# Side-chain changes in a helical minibinder against an ESAT-6-like protein

A long, largely hydrophobic helical surface poses a problem of fit: a binder must cover its nonpolar side chains while accommodating the charged and polar groups beside them. Here that surface belonged to an ESAT-6-like protein from Bacillota, and the binder was an 82-residue, two-helix design. All structures, and all gains or losses in binding, were computed rather than measured.

Target sequence: MAEVVGMSLDEVLNAAKRLRANAASLDDLNVSLNNLRGPLEEAWQAEAGDAASARVDRLALKLKQMSENLISIAEWAEKTEAAFEDYNNRAASVFNGN

Starting binder: DEPKKIYEEFEEISDEAFKNIKTIYIIFKGFREYVDETDDDDDDDIREIFKEGRGDIKDNIDDAFEVREYLRELIEEALKSE

A model of the two together, with the target as the first chain:
């Protein structure tokens, strides 16, 4: 089995787990940002408050999109690790005279 | 004061977001090396997902900094006019 530069298969799984944890954190931050919009609109009346709220909304949407992207990448990493485990098991069988 | 309280809450949220983005960037640096060494005929879809994710992370980092700076400037401007 060729070694993956910079990451072992265990590190790939740990990275996927961390990506999923970060995605959950970004989801919580998305909610926190959305909760801040009302106070922003009240603190600065008229156009300034609406503009600040709209920009916070845009950031919240970007964090949500990033969270979704992280899940996709985590799923890829988990699938890739599973494929390498299957290959490694076959190679081990040959070497061990299974 | 409500503006100062709101600014402090936003600062805390954005700081936590940047910590998450920094961690994600480090993880993606390792994955780039891993993807570059993976040469599987059936991995075209997987390579595309990774490329999209890397692009999205860069774009979202840039956008998050841009929005954070705009909100900071707007809040600071409002506080100065008091």
């Amino acid at each position: 089995m060729a070694e993956v530069v910079g990451m072992s298969l265990d590190e790939v799984l740990n990275a996927a787990k961390r990506l999923r944890a970060n995605a959950a954190s970004l989801d919580d931050l998305n909610v926190s940002l959305n909760n801040l919009r009302g106070p922003l609109e009240e603190a600065w009346q008229a156009e300034a408050g609406d503009a600040a709220s709209a920009r916070v909304d845009r950031l919240a949407l970007k964090l949500k999109q990033m969270s979704e992207n992280l899940i996709s990448i985590a799923e890829w990493a988990e699938k890739t690790e599973a494929a390498f485990e299957d290959y490694n098991n076959r190679a081990a069988s040959v070497f061990n005279g299974n | 004061d409500e503006p100062k309280k709101i600014y402090e809450e936003f600062e805390e949220i954005s700081d936590e977001a940047f910590k998450n983005i920094k961690t994600i960037y480090i993880i993606f640096k390792g994955f780039r090396e891993y993807v570059d060494e993976t040469d599987d005929d059936d991995d075209d879809d997987i390579r595309e997902i990774f490329k999209e994710g890397r692009g999205d992370i860069k774009d979202n980092i840039d956008d998050a900094f841009e929005v954070r700076e705009y909100l900071r400037e707007l809040i600071e401007e409002a506080l100065k006019s008091e």

Each mutant was made from and compared with the parent, the best design at that point. Mutations always refer to the binder, and residues given three-letter names belong to the target unless marked as the binder's.

## 1. I6V + T23D + Y34F

Binder Ile6 lay against Pro39 and Leu40, binder Thr23 grazed Arg18 and Asn22, and binder Tyr34 contacted Val4, Trp76 and Phe84. The mutant was predicted to bind much more strongly and became the parent.

Binder Val6 added Leu36 and Trp44, while binder Phe34 exchanged Phe84 for Thr80. Binder Asp23 formed a salt bridge with Arg18 and a hydrogen bond to Asn22. A carboxylate plausibly suited this polar patch, although its contribution was not isolated.

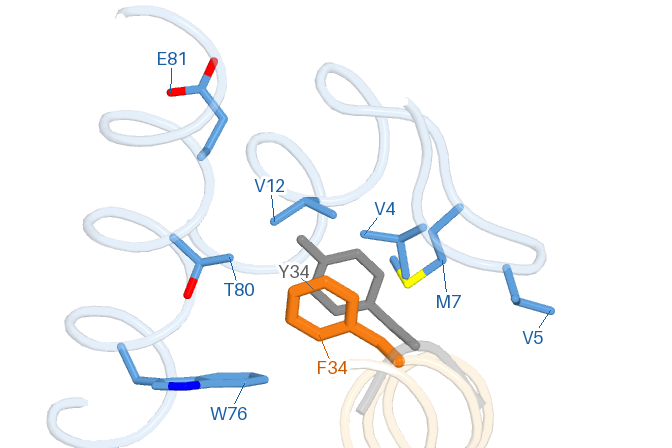
Y34F near target Val4, Trp76 and Thr80, with the old side chain gray, the new one orange and target residues blue. Throughout, dashed lines are the polar contacts of just the one model drawn; only those that persist from model to model count as bonds in the text.

## 2. F28L + I49F + I75V

Binder Phe28 touched Leu70 and Ile73, and binder Ile75 touched Trp44. Binder Ile49 met Ser72 and Ile73, with a backbone hydrogen bond to Asn69. The mutant's modelled grip loosened, and the parent was kept.

Positions 28 and 49 retained only Ile73, position 75 kept Trp44, and a salt bridge to Lys62 disappeared. The smaller leucine may have left Leu70 less well covered.

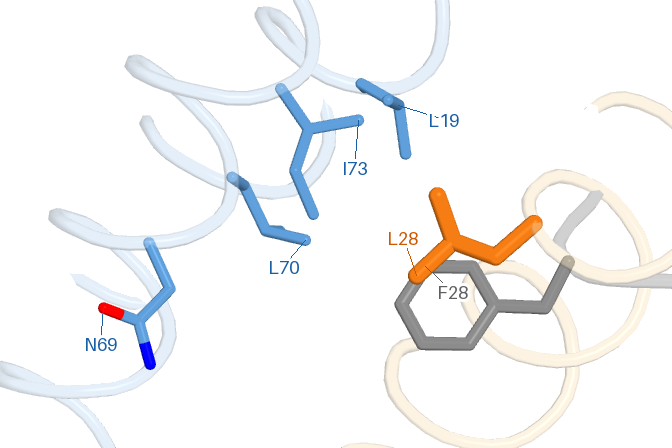
F28L near target Leu19, Leu70 and Ile73.

## 3. F10K + I24A

Binder Phe10 sat among Leu33, Leu36, Val56 and Leu59, while binder Ile24 met Asn22 and Leu70. With F10K + I24A in the sequence, predicted affinity was far lower.

No reliable complex emerged. Lysine probably put a charge into a hydrophobic pocket, while alanine offered less packing surface.

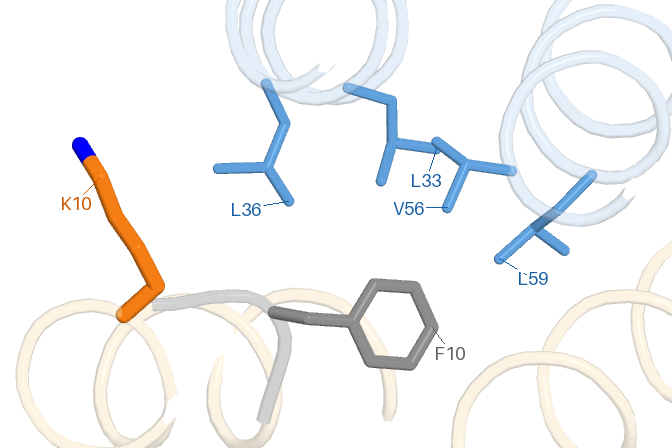
F10K overlaid on the parent's pose, among target Leu33, Leu36, Val56 and Leu59.

## 4. I49T + D59K

On the binder's second helix, its Ile49 contacted Asn69, Ser72 and Ile73, and its Asp59 paired with Lys62. Computed binding after I49T + D59K was weaker.

Threonine still reached Asn69 and Ile73, but the new lysine found no steady partner, and nearby contacts with Met66 were lost. Replacing a salt bridge with like charges was a likely cost.

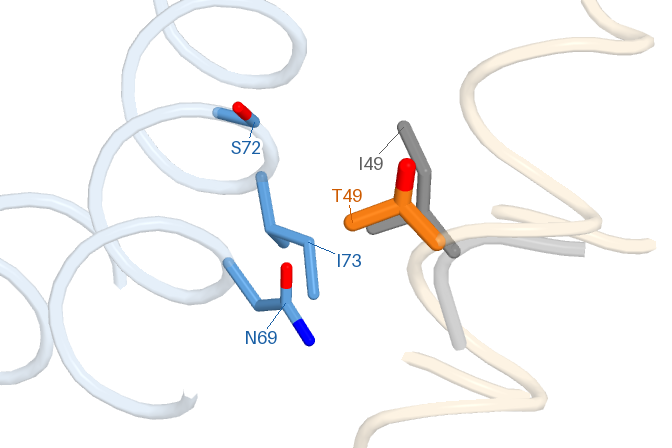
I49T beside target Asn69, Ser72 and Ile73.

## 5. E37N + F50V

Binder Glu37 rested on Val5, and binder Phe50 on Ile73 and Trp76. Predicted binding went down with E37N + F50V.

Asparagine kept the Val5 contact, whereas valine only brushed Ile73. Binder Phe31 also lost Trp76, suggesting that aromatic packing around this tryptophan had suffered.

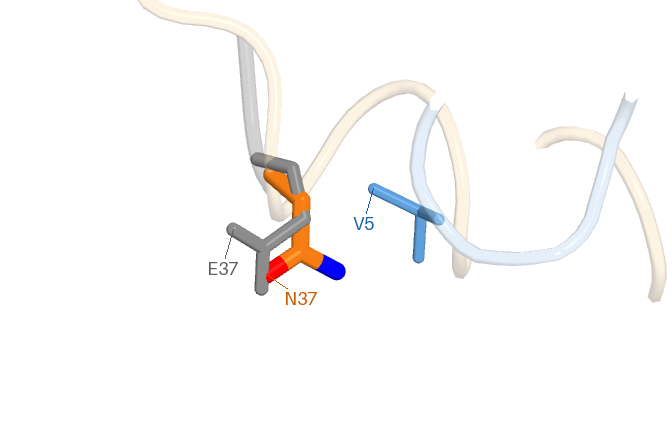
E37N beside target Val5.

## 6. I27A + I57A + I75V

Binder Ile27 covered Arg18 and Leu19, binder Ile57 touched Met66, and binder Ile75 touched Trp44. The mutant showed a large predicted loss in affinity relative to the parent.

Position 27 kept only Leu19, position 57 scarcely reached Met66, and position 75 still met Trp44. The alanines were probably too short to fill the vacated space.

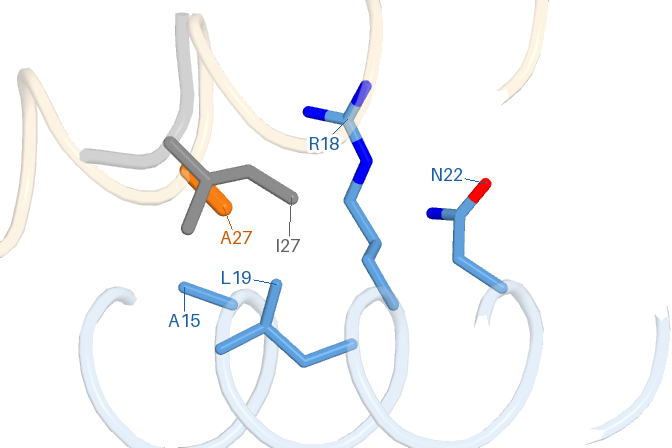
I27A near target Arg18 and Leu19.

## 7. E2R + E52I + Y70R

Binder Glu2 grazed Glu42 and Ala43, binder Glu52 grazed Asn69, and binder Tyr70 lay against Ala51, Ala52 and Arg55. The mutant was expected to bind much less strongly.

Its placement was uncertain. An arginine at position 70 may have sacrificed ring packing while repelling Arg55.

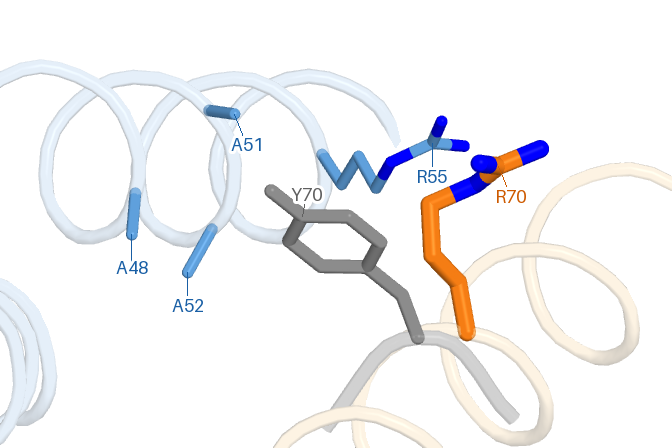
Y70R overlaid on the parent's pose, near target Ala51, Ala52 and Arg55.

## 8. G53H + I57V

Binder Gly53 lightly touched Met66 and Asn69, and binder Ile57 leaned on Met66. The modelled grip of G53H + I57V loosened sharply.

The mutant could not be positioned with confidence. Histidine may have crowded a space that only accommodated a small residue, while valine shortened the reach toward Met66.

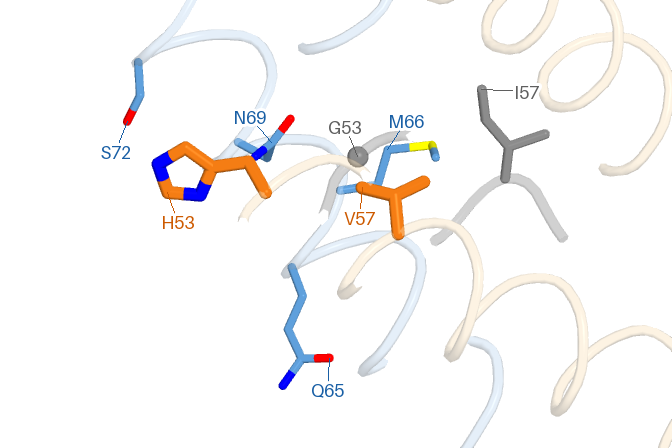
G53H + I57V overlaid on the parent's pose, near target Met66 and Asn69.

## 9. F34I + I46V + I75K

Binder Phe34 contacted Val4, Trp76 and Thr80, binder Ile46 met Ile73 and Trp76, and binder Ile75 met Trp44. Once these mutations were present, computed affinity was much lower.

Position 34 now touched Met7, position 46 only brushed Ala83, and the lysine had no steady contact. Binder Ile49 also lost its partners. Poorer packing at both target tryptophans probably contributed.

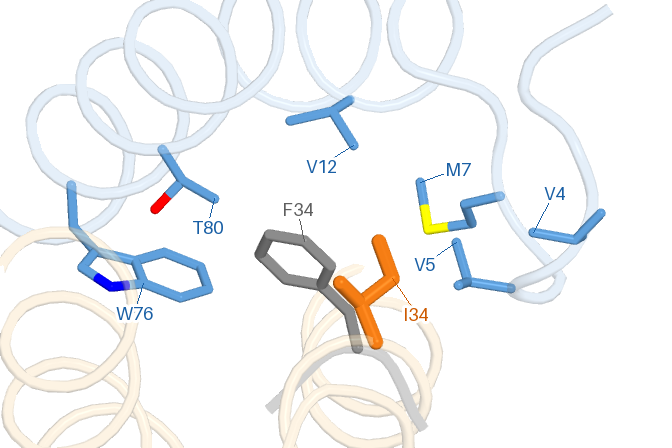
F34I near target Val4, Met7, Trp76 and Thr80.

## 10. I24T + Y70F

Binder Ile24 lay against Asn22 and Leu70, and binder Tyr70 against Ala51, Ala52 and Arg55. Predicted binding after I24T + Y70F was stronger, and this mutant became the parent.

The binder shifted on the target. Its Thr24 hydrogen-bonded to Asn22 while touching Met66 and Leu70, and its Phe70 met Arg58, Leu59 and Lys62. Binder Tyr7 gained Leu40, Ala43 and Trp44 as binder Pro3 released the latter two. Threonine plausibly suited a partly polar site, and phenylalanine the leucine and nearby hydrocarbon stems, but their effects were not separated.

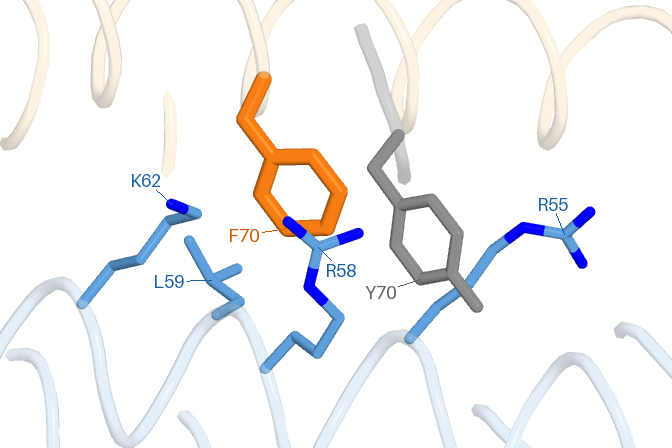
Y70F near target Arg58, Leu59 and Lys62, with the previous binder overlaid on the new pose.

## 11. E9R + I46Y + E77K

Binder Glu9 touched Leu36, binder Ile46 now met Ala83, Phe84 and Tyr87, and binder Glu77 paired with Arg55. With these mutations, modelled binding dropped steeply.

In a shifted pose, the arginine touched Leu29, the tyrosine lacked the Phe84 contact, and the lysine lay on Trp44. Charge reversal at position 77 removed the salt bridge and may have encouraged the displacement.

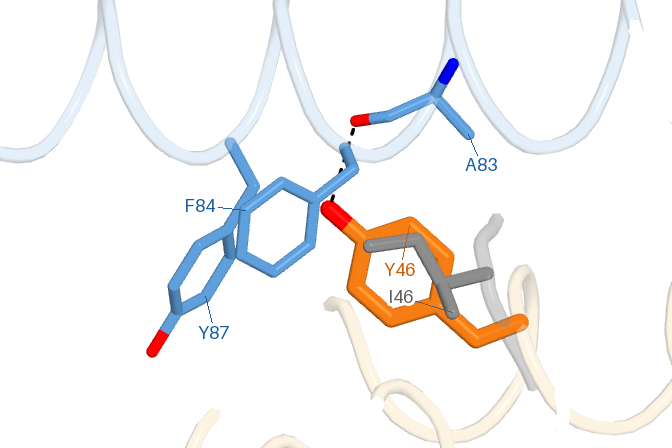
I46Y beside target Ala83, Phe84 and Tyr87.

## 12. Y7M + D56E + F70I

Binder Tyr7 contacted Leu40, Ala43 and Trp44 and hydrogen-bonded to the Ala43 backbone. Binder Asp56 grazed Ile73, and binder Phe70 met Arg58, Leu59 and Lys62. The mutant showed a large computed loss in affinity against the parent.

The binder moved, leaving the methionine without steady contact, the glutamate skimming Ser72 and Ile73, and the isoleucine on Arg55, Arg58 and Leu59. Binder Phe10 lost Leu33 and Leu59. The two replaced rings had probably helped hold the helices in register.

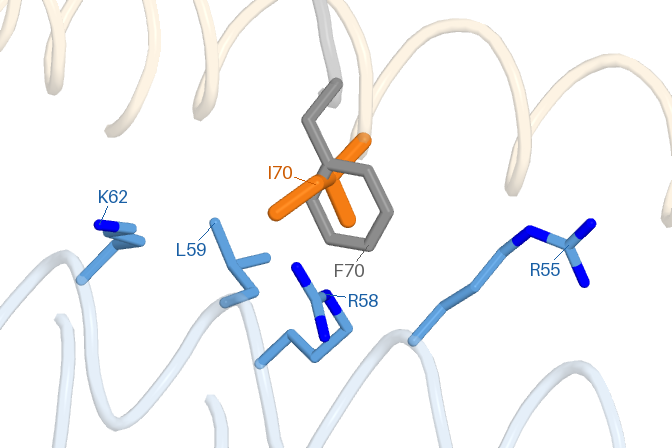
F70I near target Arg55, Arg58, Leu59 and Lys62.

## 13. E9A + I27M + D43K

Binder Glu9 touched Leu36, and binder Ile27 covered Arg18 and Leu19. In the loop, binder Asp43 met Tyr87 and paired with Arg90. The mutant was predicted to bind far less strongly.

No dependable pose was found. Lysine may have repelled Arg90, and flexible methionine may have fitted less snugly than isoleucine.

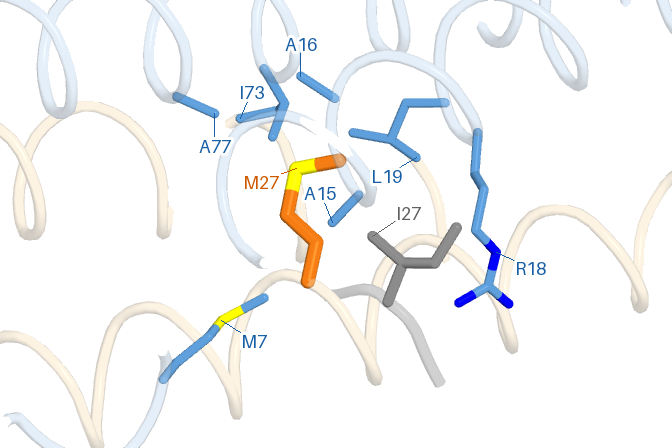
I27M overlaid on the parent's pose, near target Arg18 and Leu19.

## 14. E16D + I27A + A64H

Binder Glu16 rested on Leu29, binder Ile27 on Arg18 and Leu19, and binder Ala64 just reached Met66. The mutant's predicted grip loosened greatly.

Aspartate kept Leu29, alanine again lost Arg18, and histidine met Leu59. The pose shifted, and binder Tyr7 left Leu40 and Ala43. Removing bulk from one helix while adding it to the other may have upset the fit.

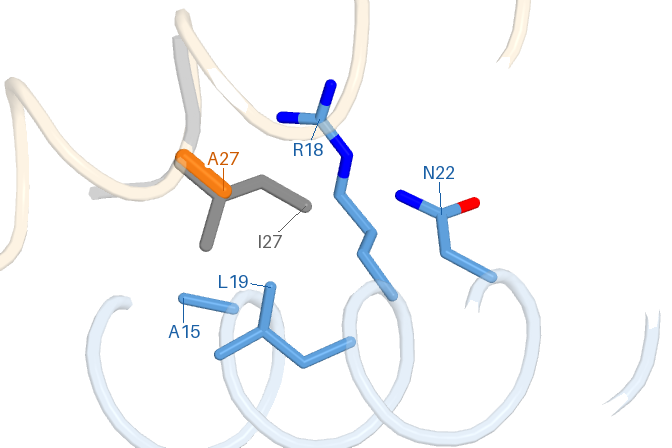
I27A near target Ala15, Arg18, Leu19 and Asn22.

## 15. E33D + I49F

Binder Glu33 had no steady target contact. Binder Ile49 sat against Trp76, Lys79 and Thr80, with a backbone hydrogen bond to Trp76. With E33D + I49F in place, expected affinity was far lower.

The complex was too uncertain to assign contacts. Phenylalanine may have been too bulky at position 49, although aspartate could also have weakened the first helix.

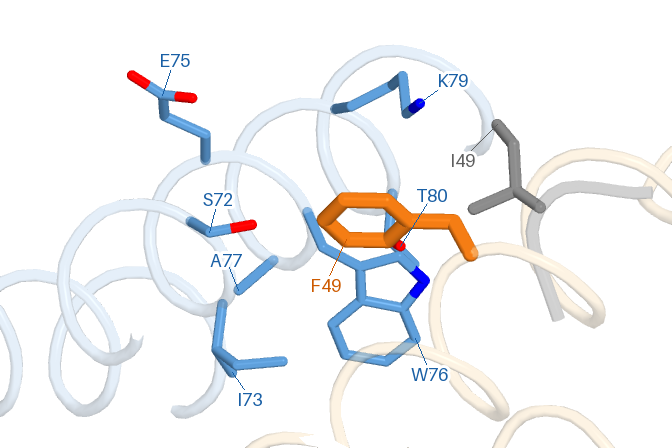
I49F overlaid on the parent's pose, near target Trp76, Lys79 and Thr80.

## 16. D1N + I13M + A64E

Binder Asp1 lacked a steady partner, binder Ile13 touched Leu29 and Ser32, and binder Ala64 grazed Met66. Computed binding after these mutations was much weaker.

Without a reliable pose, the cause remained unclear. A carboxylate near nonpolar Met66 was one possibility.

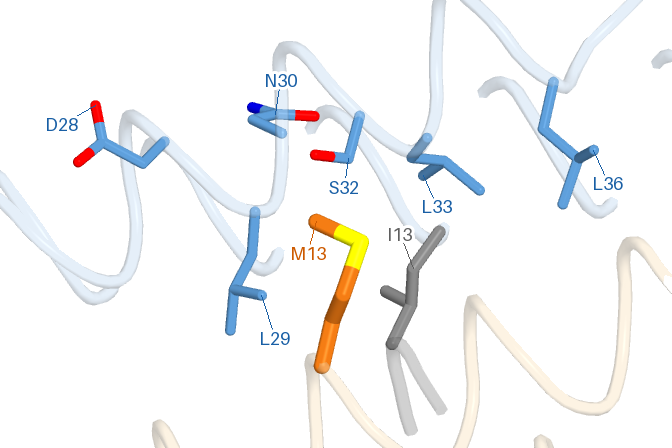
I13M overlaid on the parent's pose, near target Leu29 and Ser32.

## The best design and what the predictions favored

Mutant 10 was the best overall. It carried I6V + T23D + I24T + Y34F + Y70F and was predicted to bind far more strongly than the starting design, with a confidently modelled interface.

Final binder: DEPKKVYEEFEEISDEAFKNIKDTYIIFKGFREFVDETDDDDDDDIREIFKEGRGDIKDNIDDAFEVREFLRELIEEALKSE

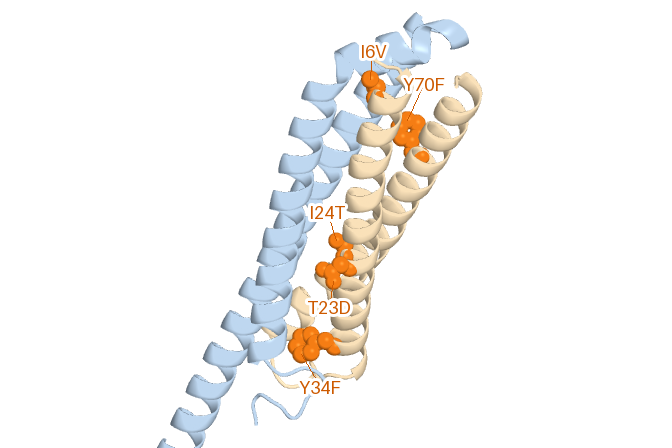
The final complex, with the target pale blue, the binder pale orange and side chains that differ from the start as orange spheres.

Because mutations always came in groups, preferences at single positions remained inferences. The predictions favored a hydrophobic stripe along the first helix: binder Val6, Tyr7, Phe10 and Ile13 covered the target from Leu29 to Trp44, while binder Ile27, Phe28, Phe31 and Phe34 covered the patch around Met7, Leu19 and Ile73. On the second helix, they favored isoleucine at binder positions 46, 49 and 57 and phenylalanine at 50 and 70.

Polar groups were favored where they had partners: binder Asp23 with Arg18, binder Thr24 with Asn22, binder Asp43 with Arg90, and binder Glu77 with Arg55. The predictions argued against charges in hydrophobic pockets, positive residues facing the target's arginines and lysines, trimming packed isoleucines to alanine, and extra bulk at binder positions 49, 53 and 64.